# A nanobody against dynein light chain roadblock-type 1

The target is dynein light chain roadblock-type 1.

Target sequence: MAEVEETLKRLQSQKGVQGIIVVNTEGIPIKSTMDNPTTTQYASLMHSFILKARSTVRDIDPQNDLTFLRIRSKKNEIMVAPDKDYFLIVIQNPTE

Starting nanobody, numbered sequentially along the chain: EVQLVESGGGLVQAGGSLRLSCVASGIILMHFLNAWYRQPPGNERDWVATIFGGLTIYADSVKGRFTVSRDNAKNTLYLQMNSLEPEDTATYYCWDLSYDIWGQGTLVTVSS

Structure prediction before any mutation:
């Protein structure tokens, strides 16, 4: 429990990390380092996207499950990982 | 049953190198966020390194000397430790955030 909270703080403090958003399984942001409009936009869009990505992976192979989604664009990289209770969204500079 | 098993510890002289491994057993995939911690004898557990996707972060005391990596195909987390110092002596633990579980630890002793 305390390790999870400290881990989020360490990630946010990394050079190049723009923001971190934790979203519950219903798509509601429960923790964010970003402003409310940005948080709401990312949470809503990424929740919908990762649910579709999970179903796609499972439809291709029912014994498989999505573990990580990375979207690299011109201006940033969005990393989304599902957890059993949450989705963790990390937005960072496109270095790499 | 979910287990993480560390290995690769041992006795090494200062300036030496070791590579630690952590394997997840069963159907558990180390895919999300993993970390290495260490507990020096008689002291509290300290954070060492974290890996999340392509992002790696390190404690200041090990930065530049240690490298964390993960091989998803082998479901294995690694810690490459170079330029070891006596103060690196500790039991090293791997941690998986998704299941909030720890391994049993592997002892690293760095002699001067």
């Amino acid at each position: 429990m305390a390790e999870v909270e400290e881990t989020l703080k360490r990630l946010q403090s990394q050079k190049g990390v723009q923001g971190i958003i934790v979203v519950n399984t219903e798509g509601i942001p429960i923790k964010s380092t970003m402003d409310n409009p940005t948080t709401t936009q990312y949470a809503s869009l990424m929740h919908s996207f990762i649910l579709k990505a999970r179903s796609t992976v499972r439809d291709i192979d029912p014994q498989n499950d999505l573990t990580f989604l990375r979207i690299r664009s011109k201006k940033n990289e969005i990393m989304v990982a599902p957890d059993k209770d949450y989705f963790l969204i990390v937005i960072q500079n496109p270095t790499e | 049953e979910v287990q993480l098993v560390e290995s690769g510890g041992g006795l090494v002289q200062a300036g030496g190198s070791l590579r630690l491994s952590c394997v997840a057993s069963g159907i558990i995939l180390m895919h999300f966020l993993n970390a290495w911690y260490r507990q020096p004898p008689g002291n509290e557990r300290d954070w060492v390194a974290t890996i999340f996707g392509g992002l790696t972060i390190y404690a200041d005391s090990v930065k530049g000397r240690f490298t964390v990596s993960r091989d998803n195909a082998k479901n294995t987390l690694y810690l490459q430790m170079n330029s070891l110092e006596p103060e690196d002596t500790a039991t090293y633990y791997c941690w998986d955030l998704s299941y909030d579980i720890w391994g049993q630890g592997t002892l690293v002793t760095v002699s001067s």

All structures and effects described here come from computation, not from experiment.

## The CDR loops against the target's helix and sheet

The first step applies F32R+I57F to the starting nanobody, our initial template. In CDR1, F32 lies against the target's A81, D83 and L88; in CDR2, I57 meets its R10, L11 and Q14. The variant is predicted to underperform the template, which stays. No reliable pose emerges, so contacts cannot tell us which substitution is responsible.

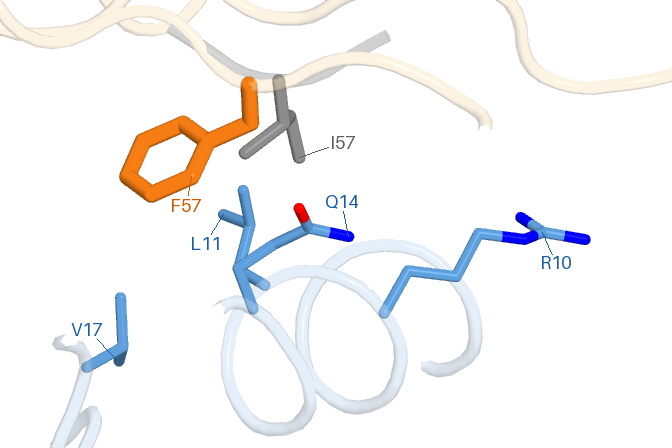
I57F beside target R10, L11, Q14 and V17, with the old side chain gray, the new one orange and target residues blue. The close-ups each come from a single predicted structure, whose polar contacts are dashed; the description keeps to bonds found in a majority of the models.

Next comes S98K+D100W in CDR3. S98 hydrogen-bonds to target D83 and, through the backbone, to K84, while D100 only grazes target M1. The predicted outcome is much looser binding. The variant cannot be placed with confidence, though two much larger side chains may crowd the loop.

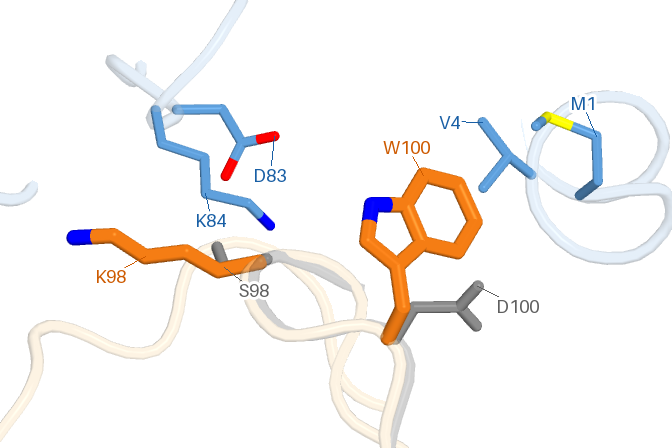
S98K+D100W laid onto the template's pose, near target M1, V4, D83 and K84.

F52R+G54V changes CDR2. F52 rests on a hydrophobic patch formed by target F68, M79, A81, L88 and V90, and G54 brushes target R70. Against the template, this pair is predicted to lose heavily. There is no dependable pose to inspect, but burying a charge among nonpolar side chains is usually costly.

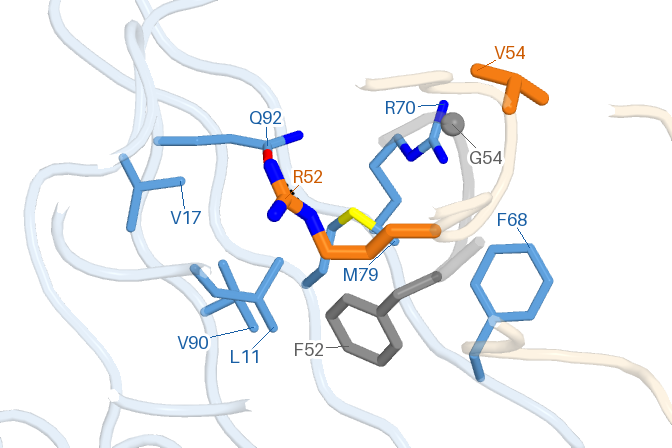
F52R+G54V with target F68, R70, M79, V90 and their neighbors.

## CDR3 and the region around target D83

In F32R+L97F+S98I, F32 gives up its place against target A81, D83 and L88, and S98 its hydrogen bonds to D83 and K84. L97 touches only target V4. These substitutions yield a predicted tighter binder, which becomes the template. R32 forms a salt bridge with D83, F97 reaches V4, T7, L8 and V22, and I98 leans on Y86. Charge pairing and fuller nonpolar packing probably both help, though their shares are unknown. F32R also appeared in the first step, so a losing combination need not condemn each of its members.

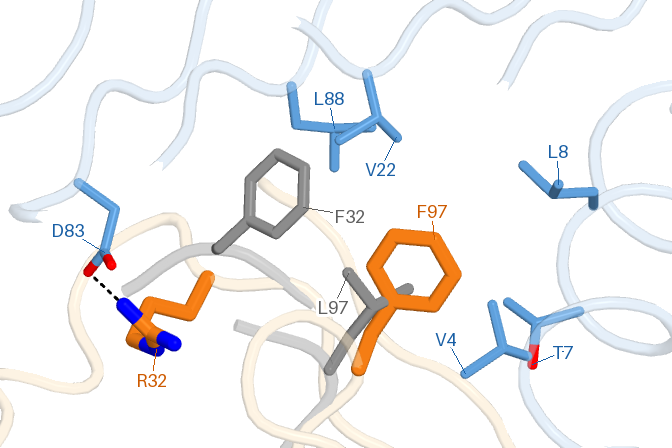
L97F and F32R near target V4, T7, L8, V22 and D83, with the old binder laid onto the new pose.

The following step is L55M+Y99R. In this template, L55 has only a glancing contact with target L11, and Y99 lies against target D83 and hydrogen-bonds to it. The variant is predicted to outperform the template and replaces it. M55 now contacts Q14, while R99 stays against D83 and forms a salt bridge. A second positive partner plausibly suits this acidic site, although the methionine may contribute too.

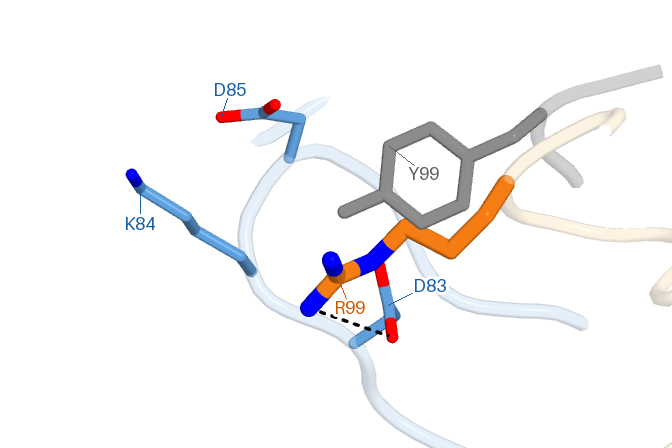
Y99R with target D83, K84 and D85.

R32N+I98S replaces R32, which is paired with target D83, and I98, which touches target D83 and Y86. The modelled outcome is far looser binding, so the template stays. N32 hydrogen-bonds to T67 and S98 to the backbone of P82. Elsewhere, binder I57 gains L11, but L33 loses it, and F97 loses T7 and V22. The new hydrogen bonds apparently cannot repay the lost salt bridge and packing.

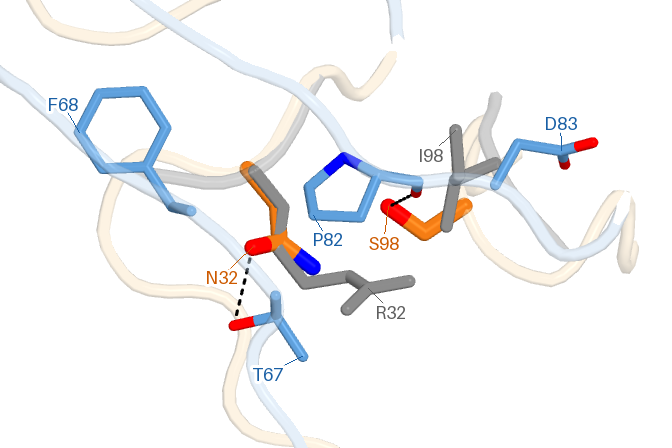
I98S and R32N near target T67, F68, P82 and D83, with the old binder laid onto the new pose.

W95H+R99W stays within CDR3. W95 covers E3, V4 and T7 on the target's N-terminal helix, and R99 is salt-bridged to target D83. Against the template, the pair likely loses on binding by a wide margin. No trustworthy pose results. Histidine offers the helix less surface and tryptophan cannot supply arginine's charge, so either could be responsible.

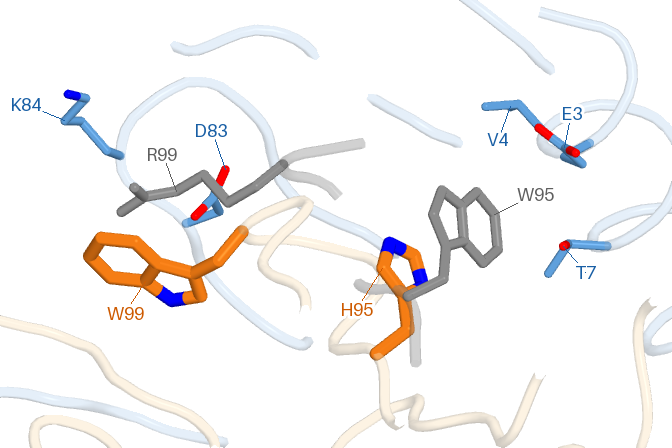
R99W and W95H with target E3, V4, T7, D83 and K84.

Now consider F52A+R99Y. Here F52 contacts target F68, L88 and V90, and R99 again has its bridge to D83 at stake. The substitutions yield a much looser binder in the prediction. A52 touches only L11, and Y99 skims D83, K84 and D85. Binder L33 and F97 both lose L88, while D100 gains a hydrogen bond to the backbone of M1. Vacating the hydrophobic patch while removing a salt bridge probably explains the drop.

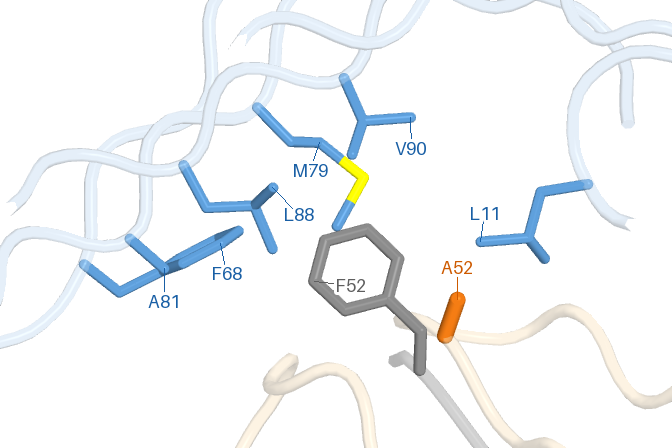
F52A with target L11, F68, M79, A81, L88 and V90.

I98S+R99S shortens two neighbors: I98, which lies on target D83 and Y86, and R99, the partner of D83. This variant is predicted to underperform the template, which is kept. S98 still touches D83, but S99 makes no lasting contact, and binder F97 loses V22. The decline is smaller than with R32N+I98S, hinting that R32 matters more than R99.

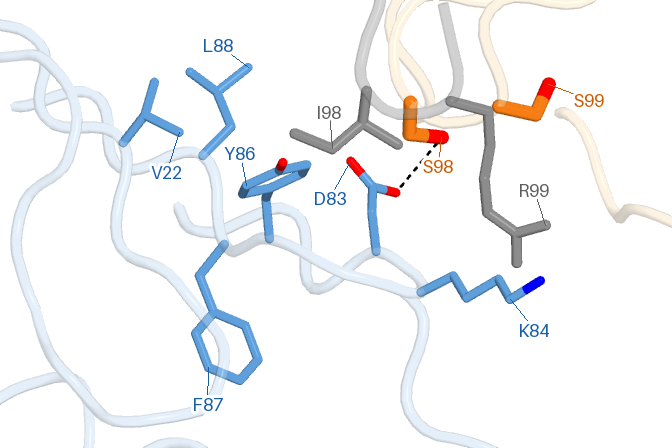
I98S+R99S with target V22, D83, K84, Y86, F87 and L88.

## The N-terminal helix and the hydrophobic patch

N34L+D100L introduces two leucines. N34, in CDR1, has no steady contact with the target, and D100 sits near the like charge of target E3. The predicted outcome is tighter binding, and the variant becomes the template. L100 rests on M1 and L34 still makes no stable contact, while binder W95 loses T7 and F97 loses L88. Relief of charge repulsion is one possible reason, but L34 might instead act indirectly by shaping the nanobody.

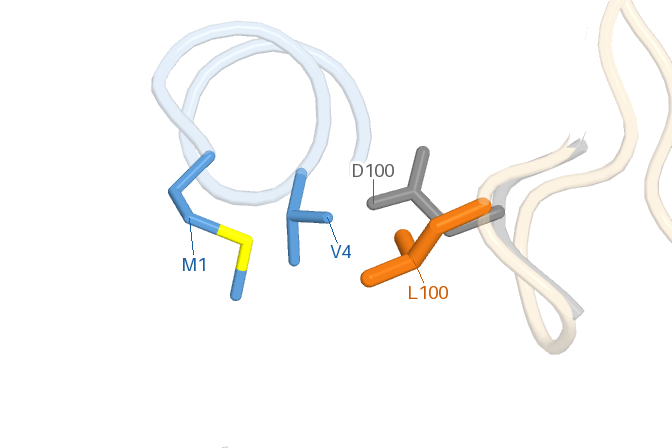
D100L with target M1 and V4.

L33Q+M55L+I57S alters CDR1 and CDR2 together. L33 nestles among target T7, L11 and L88, M55 touches target Q14 and V17, and I57 meets R10 and Q14. Against the template, the trio is expected to lose badly. The model finds no convincing pose. Turning two hydrophobic contact residues polar is a plausible cause, but the three effects cannot be separated.

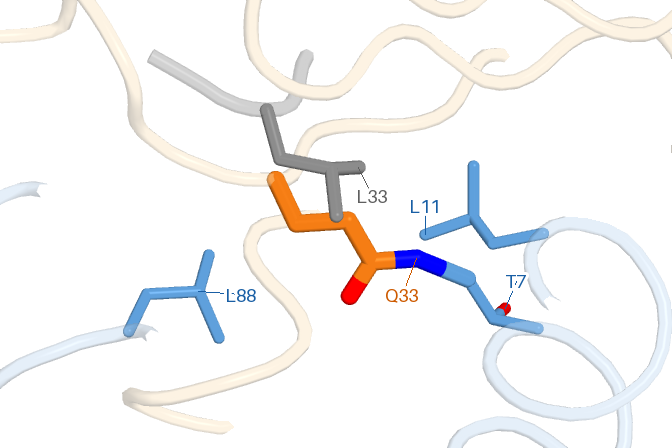
L33Q with target T7, L11 and L88.

In F52M+I57F, the outgoing F52 lies on target L88 and V90, and I57 on target R10 and Q14. The pair yields a predicted looser binder and is set aside. M52 reaches L11, V17, I20 and V90, and F57 touches L11 and Q14. Meanwhile, binder L33 loses L88, M55 loses Q14 and L100 loses M1. The new side chains seem to find contacts at their neighbors' expense, so hydrophobicity alone may not be enough.

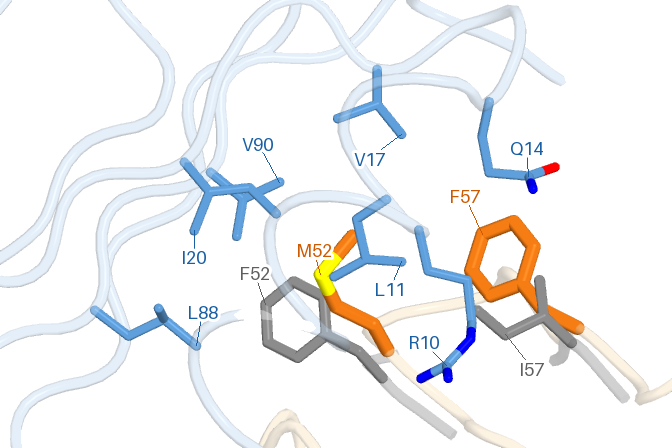
F52M+I57F with target R10, L11, Q14, V17, I20, L88 and V90.

R32G+L100V removes the side chain that bridges to target D83 and shortens the one resting on target M1. The variant is predicted to fall far short of the template. V100 keeps the M1 contact, whereas G32 has no consistent partner. This points to the missing salt bridge, perhaps compounded by glycine's flexibility, although the valine is not tested alone.

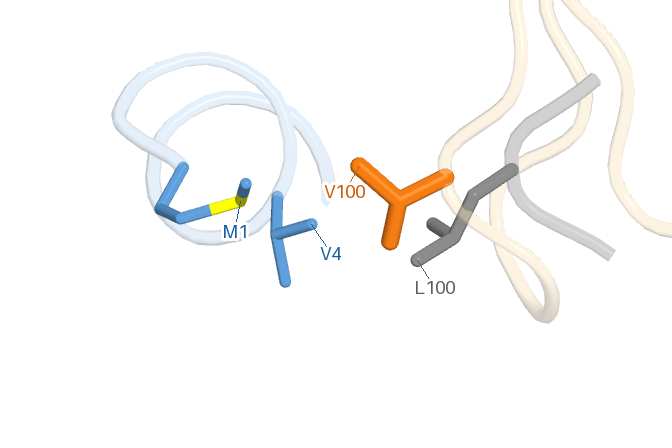
L100V with target M1 and V4.

G53A+L100D adds a methyl group at G53, which has no steady target contact, and restores aspartate in place of L100, which touches target M1. The computed outcome is tighter binding, so this variant becomes the template. A53 lightly brushes F68, R70 and M79. Binder F52 regains F68 and M79, and W95 regains T7, although D100 is again near E3's negative charge. Alanine may steady CDR2 and seat F52 better. Since predicted gains accompany swaps in both directions at position 100, the partner substitutions, N34L and G53A, may matter more.

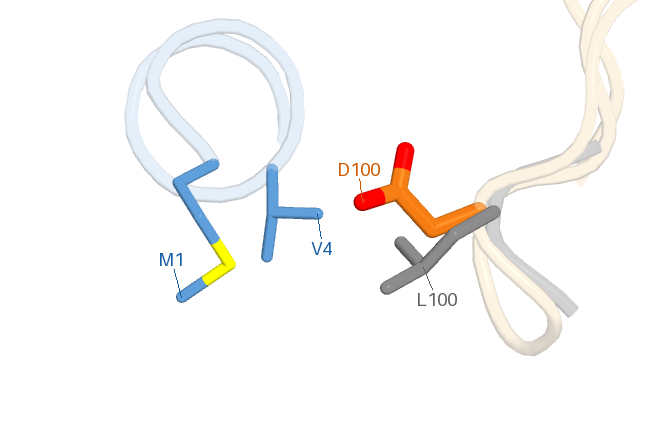
L100D with target M1 and V4.

R32K+F97R exchanges R32, salt-bridged to target D83, and F97, set among target V4, T7, L8 and V22. Against the template, the pair likely loses on binding by a large margin, and its pose is too uncertain to read. Lysine preserves the charge, which makes arginine in F97's largely nonpolar site the stronger suspect, though lysine is not cleared.

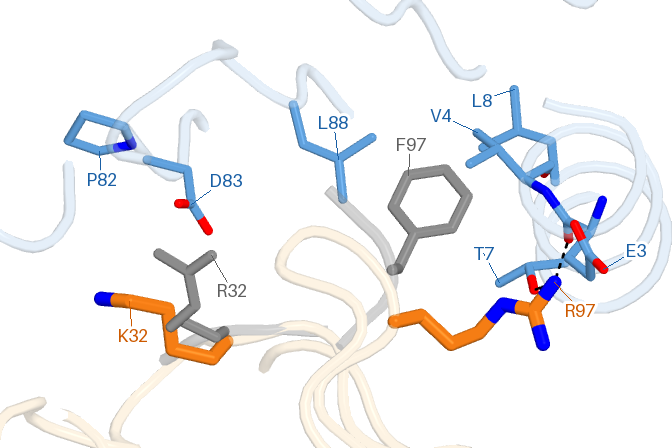
F97R and R32K with target V4, T7, L8, D83 and nearby residues.

A53G+I57L+W95Y makes three conservative substitutions. A53 grazes target F68, R70 and M79, I57 contacts target R10 and Q14, and W95 covers target E3, V4 and T7. Together they yield a far looser predicted binder, and the template stays. With no credible pose, contacts offer no explanation, but chemically similar residues need not fit the same space.

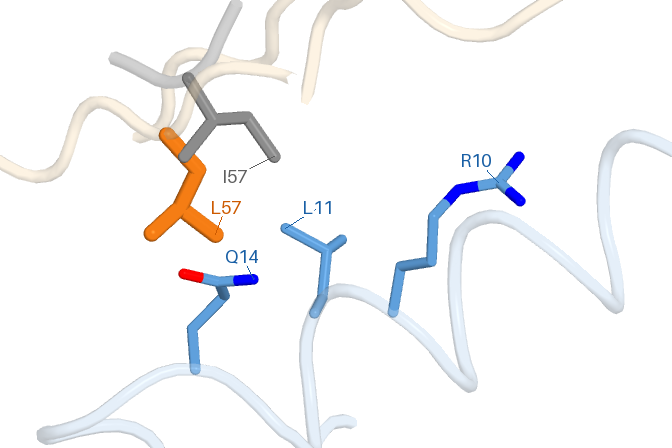
I57L with target R10, L11 and Q14.

## The whole interface

The best design carries F32R+N34L+G53A+L55M+L97F+S98I+Y99R. It is predicted to bind far better than the starting nanobody, with a confidently modelled interface.

Final sequence: EVQLVESGGGLVQAGGSLRLSCVASGIILMHRLLAWYRQPPGNERDWVATIFAGMTIYADSVKGRFTVSRDNAKNTLYLQMNSLEPEDTATYYCWDFIRDIWGQGTLVTVSS

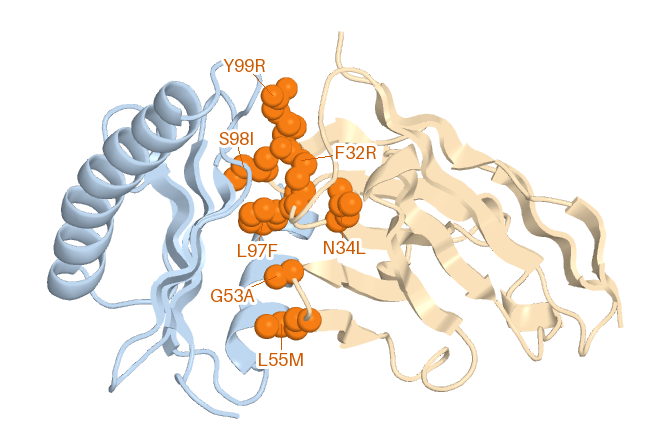
The final complex, with the target pale blue, the binder pale orange and side chains that differ from the start as orange spheres.

The predictions favor broad hydrophobic coverage combined with positive charge at target D83. Binder R32 and R99 both form salt bridges there, and every variant that replaces either is predicted to bind less well.

Large aromatic side chains suit the N-terminal helix and the adjoining sheet. Binder W95 covers target E3, V4 and T7, F97 fits among V4, T7, L8 and V22, and F52 lies on F68, M79, L88 and V90. Aliphatic side chains complete the surface: binder L33 against T7, L11 and L88, I98 against V22, D83 and Y86, I57 against R10 and Q14, and M55 against Q14. At the edges, binder H31 hydrogen-bonds to T67, Y37 and W102 touch E3, and W47 touches R10.

The predictions also favor keeping L34 and A53, probably for indirect reasons, while position 100 accepts either aspartate or leucine. They argue against arginine at binder positions 52 and 97, against shrinking 52 or 95, and against polar residues at 33, 57 and 98. Because every substitution is tested in combination, each of these preferences remains an inference.